The starting design is a 72-residue helical minibinder that lies against Immunity protein 35 from Gammaproteobacteria, mainly through its first and third helices. All structures and binding changes are computed rather than measured, reflecting how favorably each variant's modelled interface is rated.

Target sequence: MIARHEAKEFVETEIANYPKPESDRYIILDEETIEKEWGWVFFYTSEKWHQTQELKYAVAGNAPLIVERSTGNIVVTGTAEPVENYIKEYECSQSKNA

Starting binder sequence: STAAEVVGEVIQLFEVVAGQHGLSNVREGAVFVNKNARAKEQVKRIFPVLMRKNPDHVDLLERLKTEMLSIQ

The predicted pose of the binder on its target:
């Protein structure tokens, strides 16, 4: 079992390795974080986009990240469908293992 | 800002998104956005930002939004 701040740190470490412009970094959108009994869904964006809203920093198609409360494992979602569909798929996969 | 500058900003938006996904041009960026529901939603939310920056060109930006978000 992990705390929310530990889950956020795991995601920050993961997204730090994602490709980005040299002068930019990815940040977690705390106000968008979804909390569930089984963990969290974290959303991220470009820091420079968040601060400036200049188009050269715009971000689209960045998949949200699920973190499992029990293990700290990261499950990358997708972009083809709304995030709600990926959450539903994750929840269905967990109930089948009951 | 001028109409040409506003069109240029919309082109830049889709070129930036294209580059994030290893694509080469505005058309490929638009195709990607239209195939990816999350990306499409995110781009829709950027157009109000452009409209606030360019209040004299809101009608143009609404047309550009419709055109770009219908590319297949």
């Amino acid at each position: 079992m992990i705390a929310r701040h530990e889950a956020k740190e795991f995601v920050e470490t993961e997204i730090a390795n994602y490709p980005k412009p040299e002068s930019d970094r990815y940040i977690i959108l705390d106000e968008e974080t979804i909390e569930k009994e089984w963990g969290w869904v974290f959303f991220y964006t470009s820091e420079k986009w968040h601060q400036t809203q200049e188009l050269k920093y715009a971000v689209a198609g960045n998949a949200p990240l699920i973190v499992e409360r029990s293990t700290g494992n990261i499950v990358v979602t997708g972009t083809a469908e709304p995030v709600e569909n990926y959450i539903k798929e994750y929840e269905c996969s967990q109930s089948k293992n009951a | 800002s001028t109409a040409a500058e506003v069109v240029g900003e919309v082109i830049q938006l889709f070129e930036v998104v294209a580059g994030q996904h290893g694509l080469s041009n505005v058309r490929e960026g638009a195709v990607f956005v239209n195939k990816n529901a999350r990306a499409k939603e995110q781009v829709k939310r950027i157009f109000p930002v452009l409209m606030r920056k360019n209040p004299d060109h809101v009608d143009l930006l609404e047309r550009l939004k419709t055109e770009m978000l219908s590319i297949q």

Binder residues E9, Q12, L13 and L50 surround the target's L55. Nearby, the binder's Q20, H21, R38 and Q42 form hydrogen bonds with the target loop running from A58 to N62. A second target loop, T79 to P82, meets binder residues N36, A37 and R38 where helix 3 begins.

## Trial 1: N36D

Binder residue N36, in the loop before helix 3, rests against the target's T79 and hydrogen-bonds to it. Aspartate here is predicted to be strongly deleterious. The variant has no reliable placement on the target, possibly because a neutral hydrogen-bond donor has become a charged acceptor.

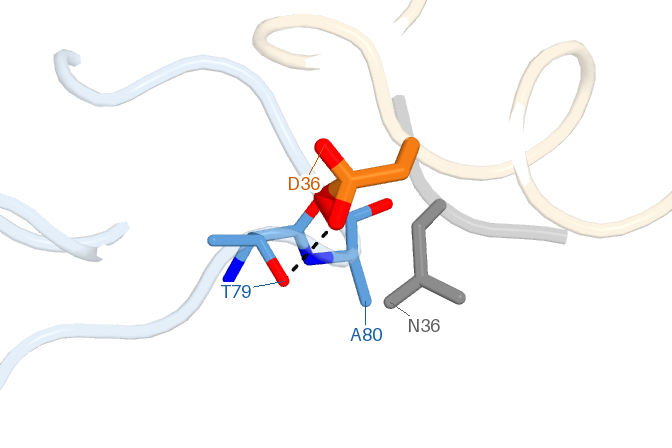
N36D beside target T79 and A80, with the old side chain gray, the new one orange and target residues blue. Each close-up shows one of several predicted models, with close polar atoms joined by dashes; the description keeps to bonds found in a majority of the models.

## Trial 2: K35Y

K35Y puts an aromatic ring on binder helix 2, where lysine only grazes the target's A80. Predicted affinity decreases sharply, and the binding mode becomes uncertain. So slight an original contact does not explain the loss.

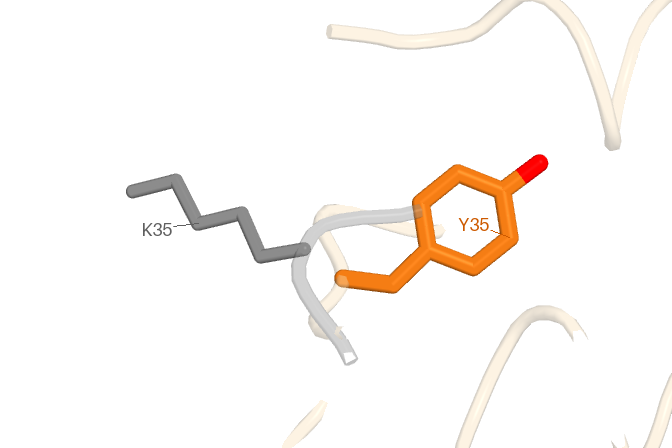
K35Y, with the variant superimposed on the starting pose.

## Trial 3: L13F

On binder helix 1, L13 sits against the target's L55. The phenylalanine variant is a much poorer predicted binder. It cannot be positioned with confidence, which suggests that a rigid ring fits this spot less well than branched leucine.

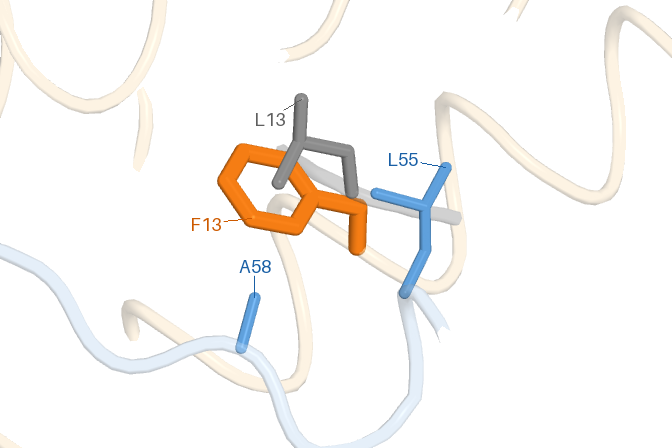
L13F with target L55 and A58.

## Trial 4: L50K

The binder's L50 reaches the same target leucine from helix 3. With lysine in its place, predicted binding is greatly reduced. No dependable complex emerges, plausibly because a charged group is costly to bury in a nonpolar cluster.

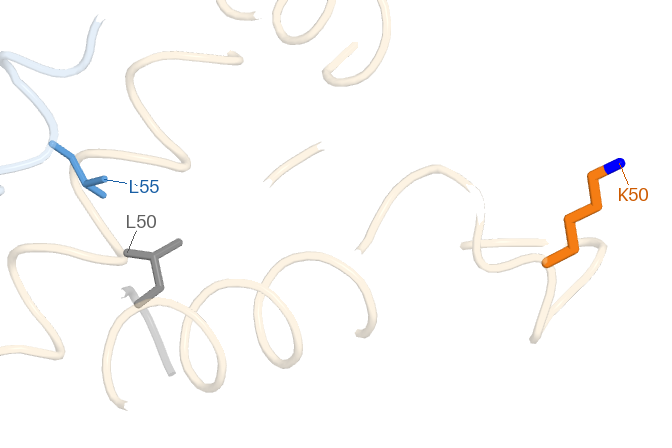
L50K near target L55, overlaid on the starting pose.

## Trial 5: E9Y

E9Y replaces a glutamate of binder helix 1 that leans on the target's L55. The mutation is predicted to be very harmful. The binder's placement becomes unclear, and the ring may be too bulky for the space beside L55.

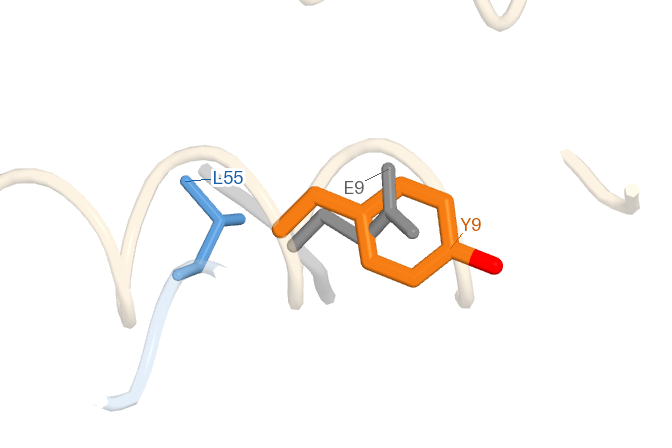
E9Y and target L55, shown in the starting pose.

## Trial 6: V43W

V43, on binder helix 3, makes only marginal contact with the target's A60. Tryptophan causes a large decrease in predicted affinity. No trustworthy contacts are available, but so large a side chain could crowd the target loop or the binder's own helices.

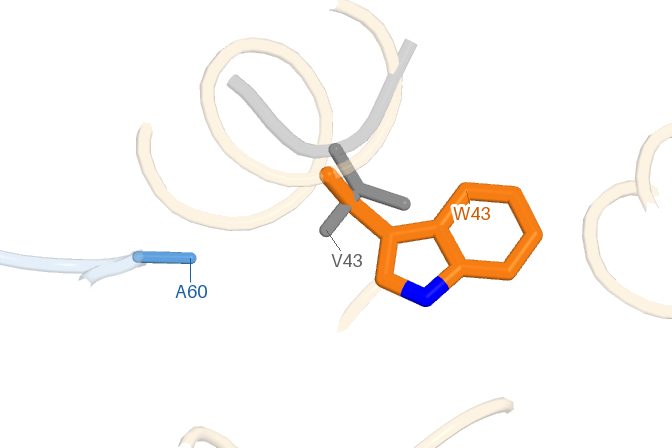
V43W near target A60, superimposed on the starting pose.

## Trial 7: Q12F

Q12F exchanges a flexible polar residue of binder helix 1, lying alongside the target's L55, for phenylalanine. It is predicted to be highly deleterious, and the complex is poorly defined. A neighboring leucine is apparently not enough to make a hydrophobic ring useful.

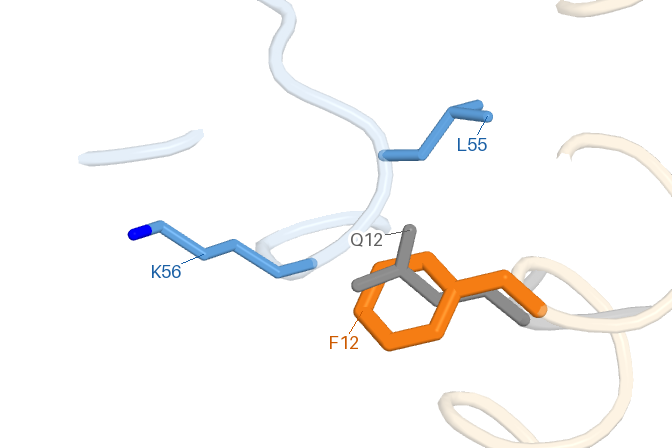
Q12F with target L55 and K56.

## Trial 8: E9I

Isoleucine offers an aliphatic replacement for the binder's E9 at its contact with target L55. Predicted binding is much reduced, with no settled arrangement of the partners. Since tyrosine fares similarly, the position may need a polar or flexible side chain.

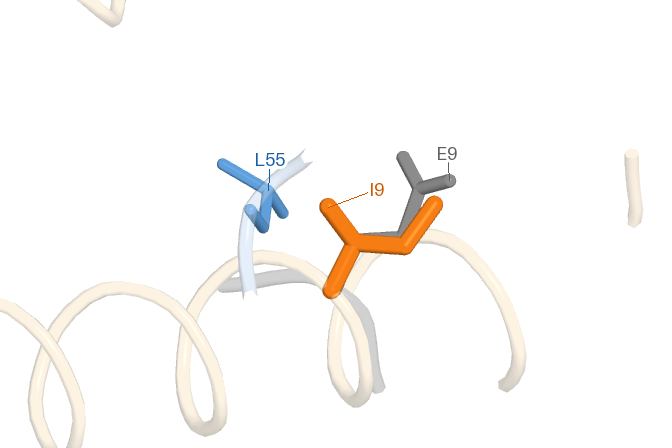
E9I beside target L55, overlaid on the starting pose.

## Trial 9: Q12Y

The binder's Q12, which flanks target L55, now becomes tyrosine, an aromatic residue able to hydrogen-bond. The result is a far poorer predicted binder with an uncertain orientation. The hydroxyl offers no rescue, pointing to ring bulk or loss of the amide as the shared problem with Q12F.

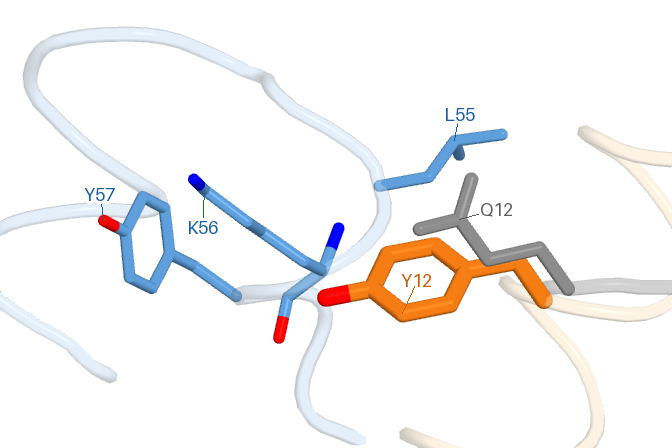
Q12Y in the starting pose, with target L55, K56 and Y57.

## Trial 10: K35W

K35W substitutes tryptophan for the binder lysine that brushes target A80. Predicted affinity decreases steeply, and no clear binding mode remains. Both aromatics tried here remove a positive charge and add bulk, and either effect could matter. The starting design is still the current lead.

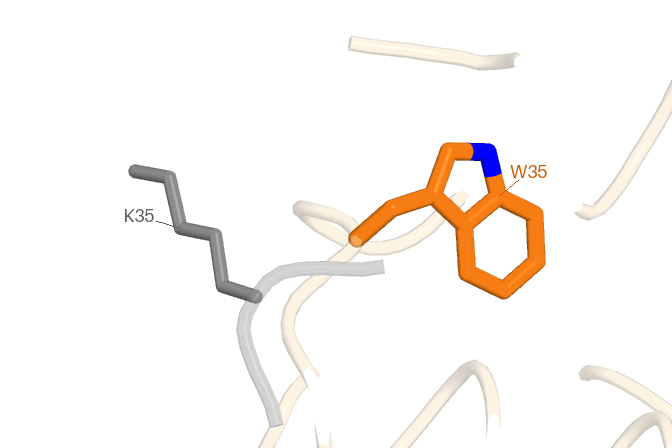
K35W, with the variant overlaid on the starting pose.

## Trial 11: G19A

G19A adds a methyl group to binder helix 1 at a position without any persistent target contact. It is predicted to be strongly beneficial, and the variant becomes the current lead.

A19 likewise makes no lasting contact. Elsewhere, binder N36 gains a hydrogen bond to the backbone of target A80, while binder V49 loses contact with target Q53. The benefit is probably indirect: alanine favors helices more than glycine does, and may steady the turn that presents Q20 and H21 to the target.

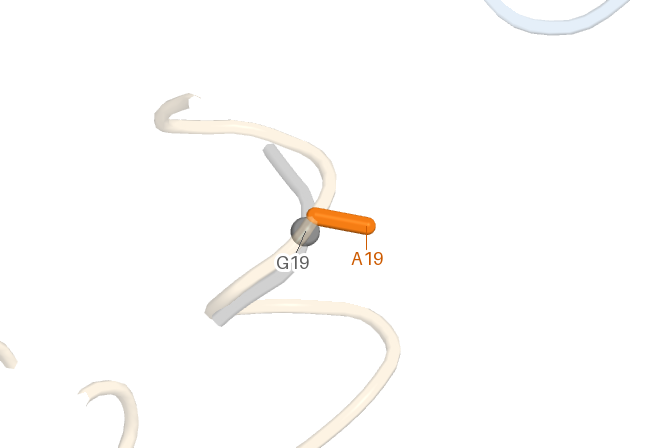
G19A on the binder.

## Trial 12: N36D with A19 present

In the current lead, binder N36 touches target T79 and A80, hydrogen-bonding to the former and to the backbone of the latter. Changing it to aspartate is predicted to be very harmful.

D36 keeps its interactions with T79 but loses those with A80. Binder Q20 gains a hydrogen bond to the target's A58 backbone, whereas binder V16, Q20 and R38 lose contact with target A58, V59 and P64, respectively. Aspartate cannot donate a hydrogen bond to a backbone carbonyl, which may account for part of the loss.

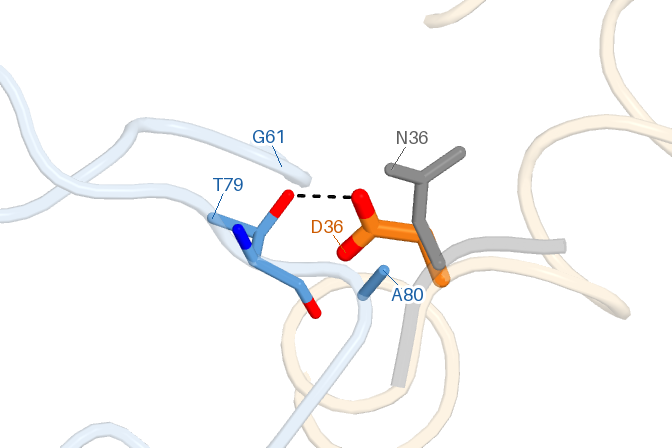
N36D with target G61, T79 and A80.

## Trial 13: E9Q

E9Q removes the charge from the binder glutamate lying against target L55 while preserving its shape. Predicted binding is improved, and E9Q/G19A becomes the current lead.

Q9 still contacts L55. Binder V49 and K53 now meet target Q53, and binder Q20 gains a hydrogen bond to the target's A58 backbone. In exchange, binder V16 and Q20 lose their packing against target A58 and V59, and binder N36 loses its hydrogen bond to target A80. Tyrosine and isoleucine also remove the charge, albeit in the starting design, so neutrality seems to help only in a flexible, polar side chain.

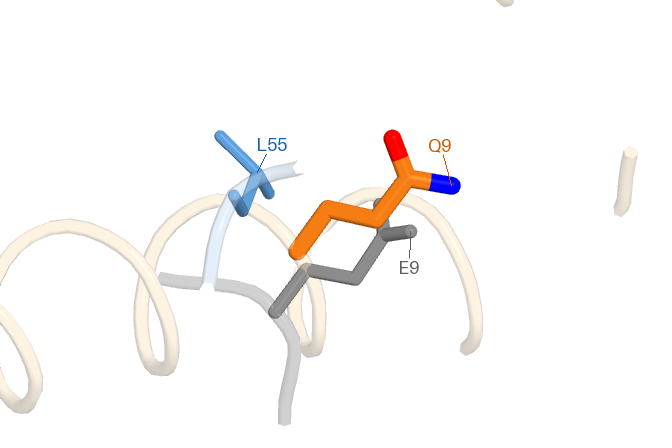
E9Q beside target L55.

## Trial 14: N36D with Q9 and A19 present

Binder N36 now touches and hydrogen-bonds to target T79, without the bond to A80. Aspartate again gives a much poorer predicted binder. The T79 interactions persist and binder V16 regains target A58, so the contacts do not explain the outcome. Across all backgrounds, the simplest inference is that negative charge is unwelcome beside this target loop.

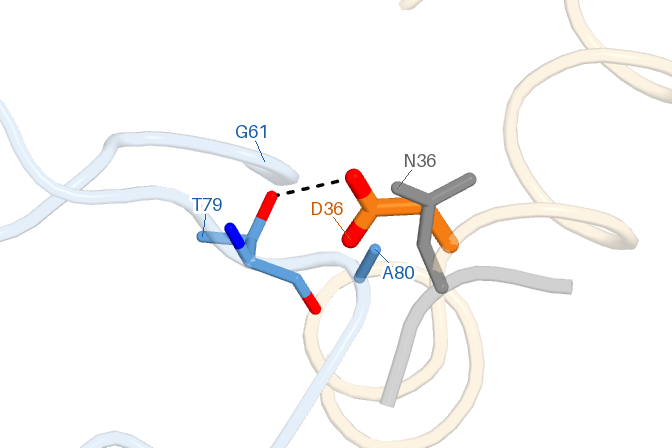
N36D among target G61, T79 and A80.

## Trial 15: T66E

T66E introduces a charge on binder helix 4, where threonine has no sustained contact with the target. The mutation is predicted to be roughly neutral and is not carried forward. E66 also stays out of the interface, which likely explains the tolerance.

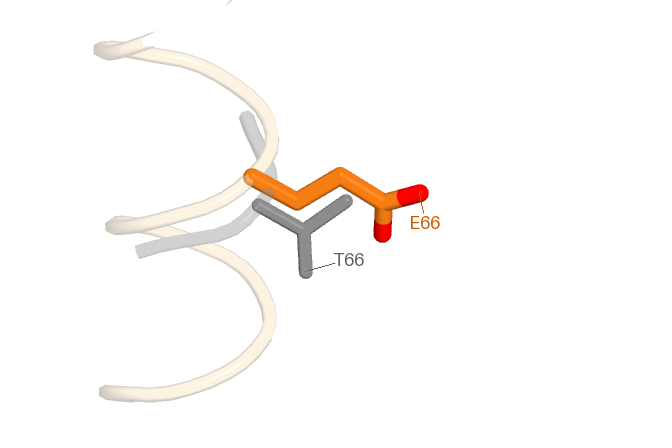
T66E on the binder.

## Trial 16: R52H

R52, on binder helix 3, lightly touches the target's Q53. With histidine, predicted affinity decreases greatly. H52 has no regular target contact, and binder K53 also parts from target Q53, although binder V16 regains target A58. Arginine's reach or charge may help hold this end of the helix near the target.

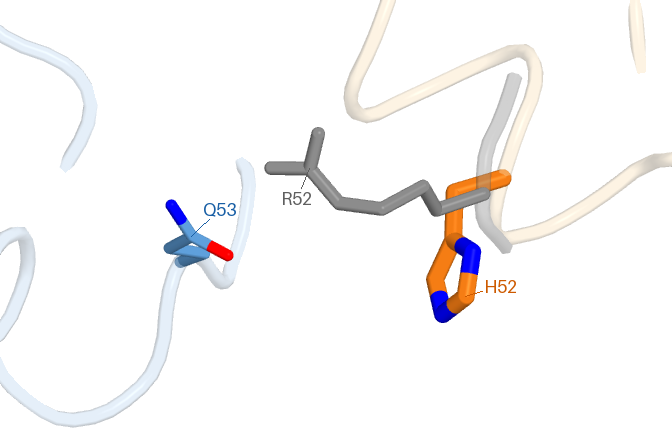
R52H with target Q53.

## Trial 17: Q42W

Q42, on binder helix 3, lies against target A60 and hydrogen-bonds to target N62 and the G61 backbone. Tryptophan is predicted to be severely deleterious, leaving no reliable model of the complex. Its large ring presumably cannot reproduce the fit of an amide that both donates and accepts hydrogen bonds.

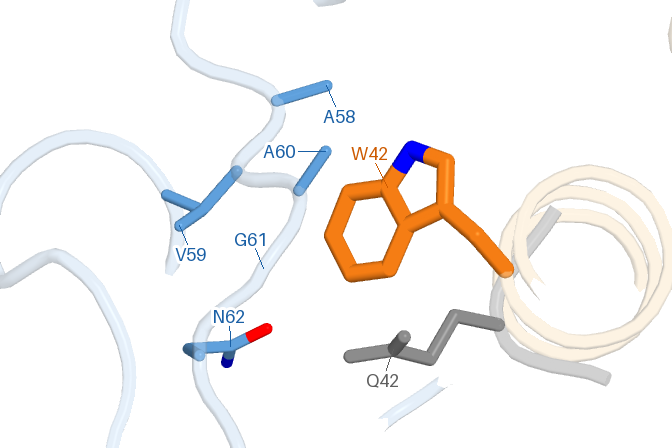
Q42W with target A58, V59, A60, G61 and N62.

## What the target favors

The best design overall is E9Q/G19A, a far better predicted binder than the starting design, with a confidently modelled interface.

Final binder sequence: STAAEVVGQVIQLFEVVAAQHGLSNVREGAVFVNKNARAKEQVKRIFPVLMRKNPDHVDLLERLKTEMLSIQ

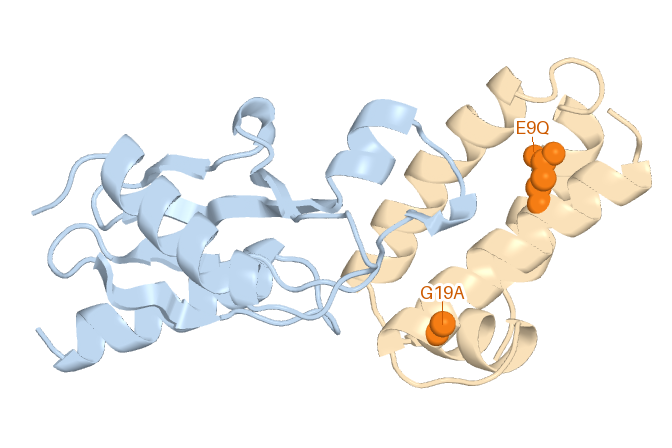
The final complex, with the target pale blue, the binder pale orange and the E9Q/G19A side chains as orange spheres.

Around target L55, the predictions favor glutamines at binder positions 9 and 12 and leucines at 13 and 50. Along the target's A58 to N62 loop, they favor side chains that hydrogen-bond to the backbone, supplied by binder Q20, H21, R38 and Q42, though only Q42 is tested by mutation. At target T79 and A80, the modelled interface relies on a neutral amide at binder position 36 and on the backbone of binder A37 and R38.

Binder positions with little direct contact also matter: the predictions prefer helix-forming alanine at 19 and the retention of K35, V43 and R52. They disfavor aspartate at 36, lysine at 50, isoleucine at 9, histidine at 52, and the aromatic replacements tried at 9, 12, 13, 35, 42 and 43. Predicted affinity for this target increases through small changes that preserve the shape of the binding surface.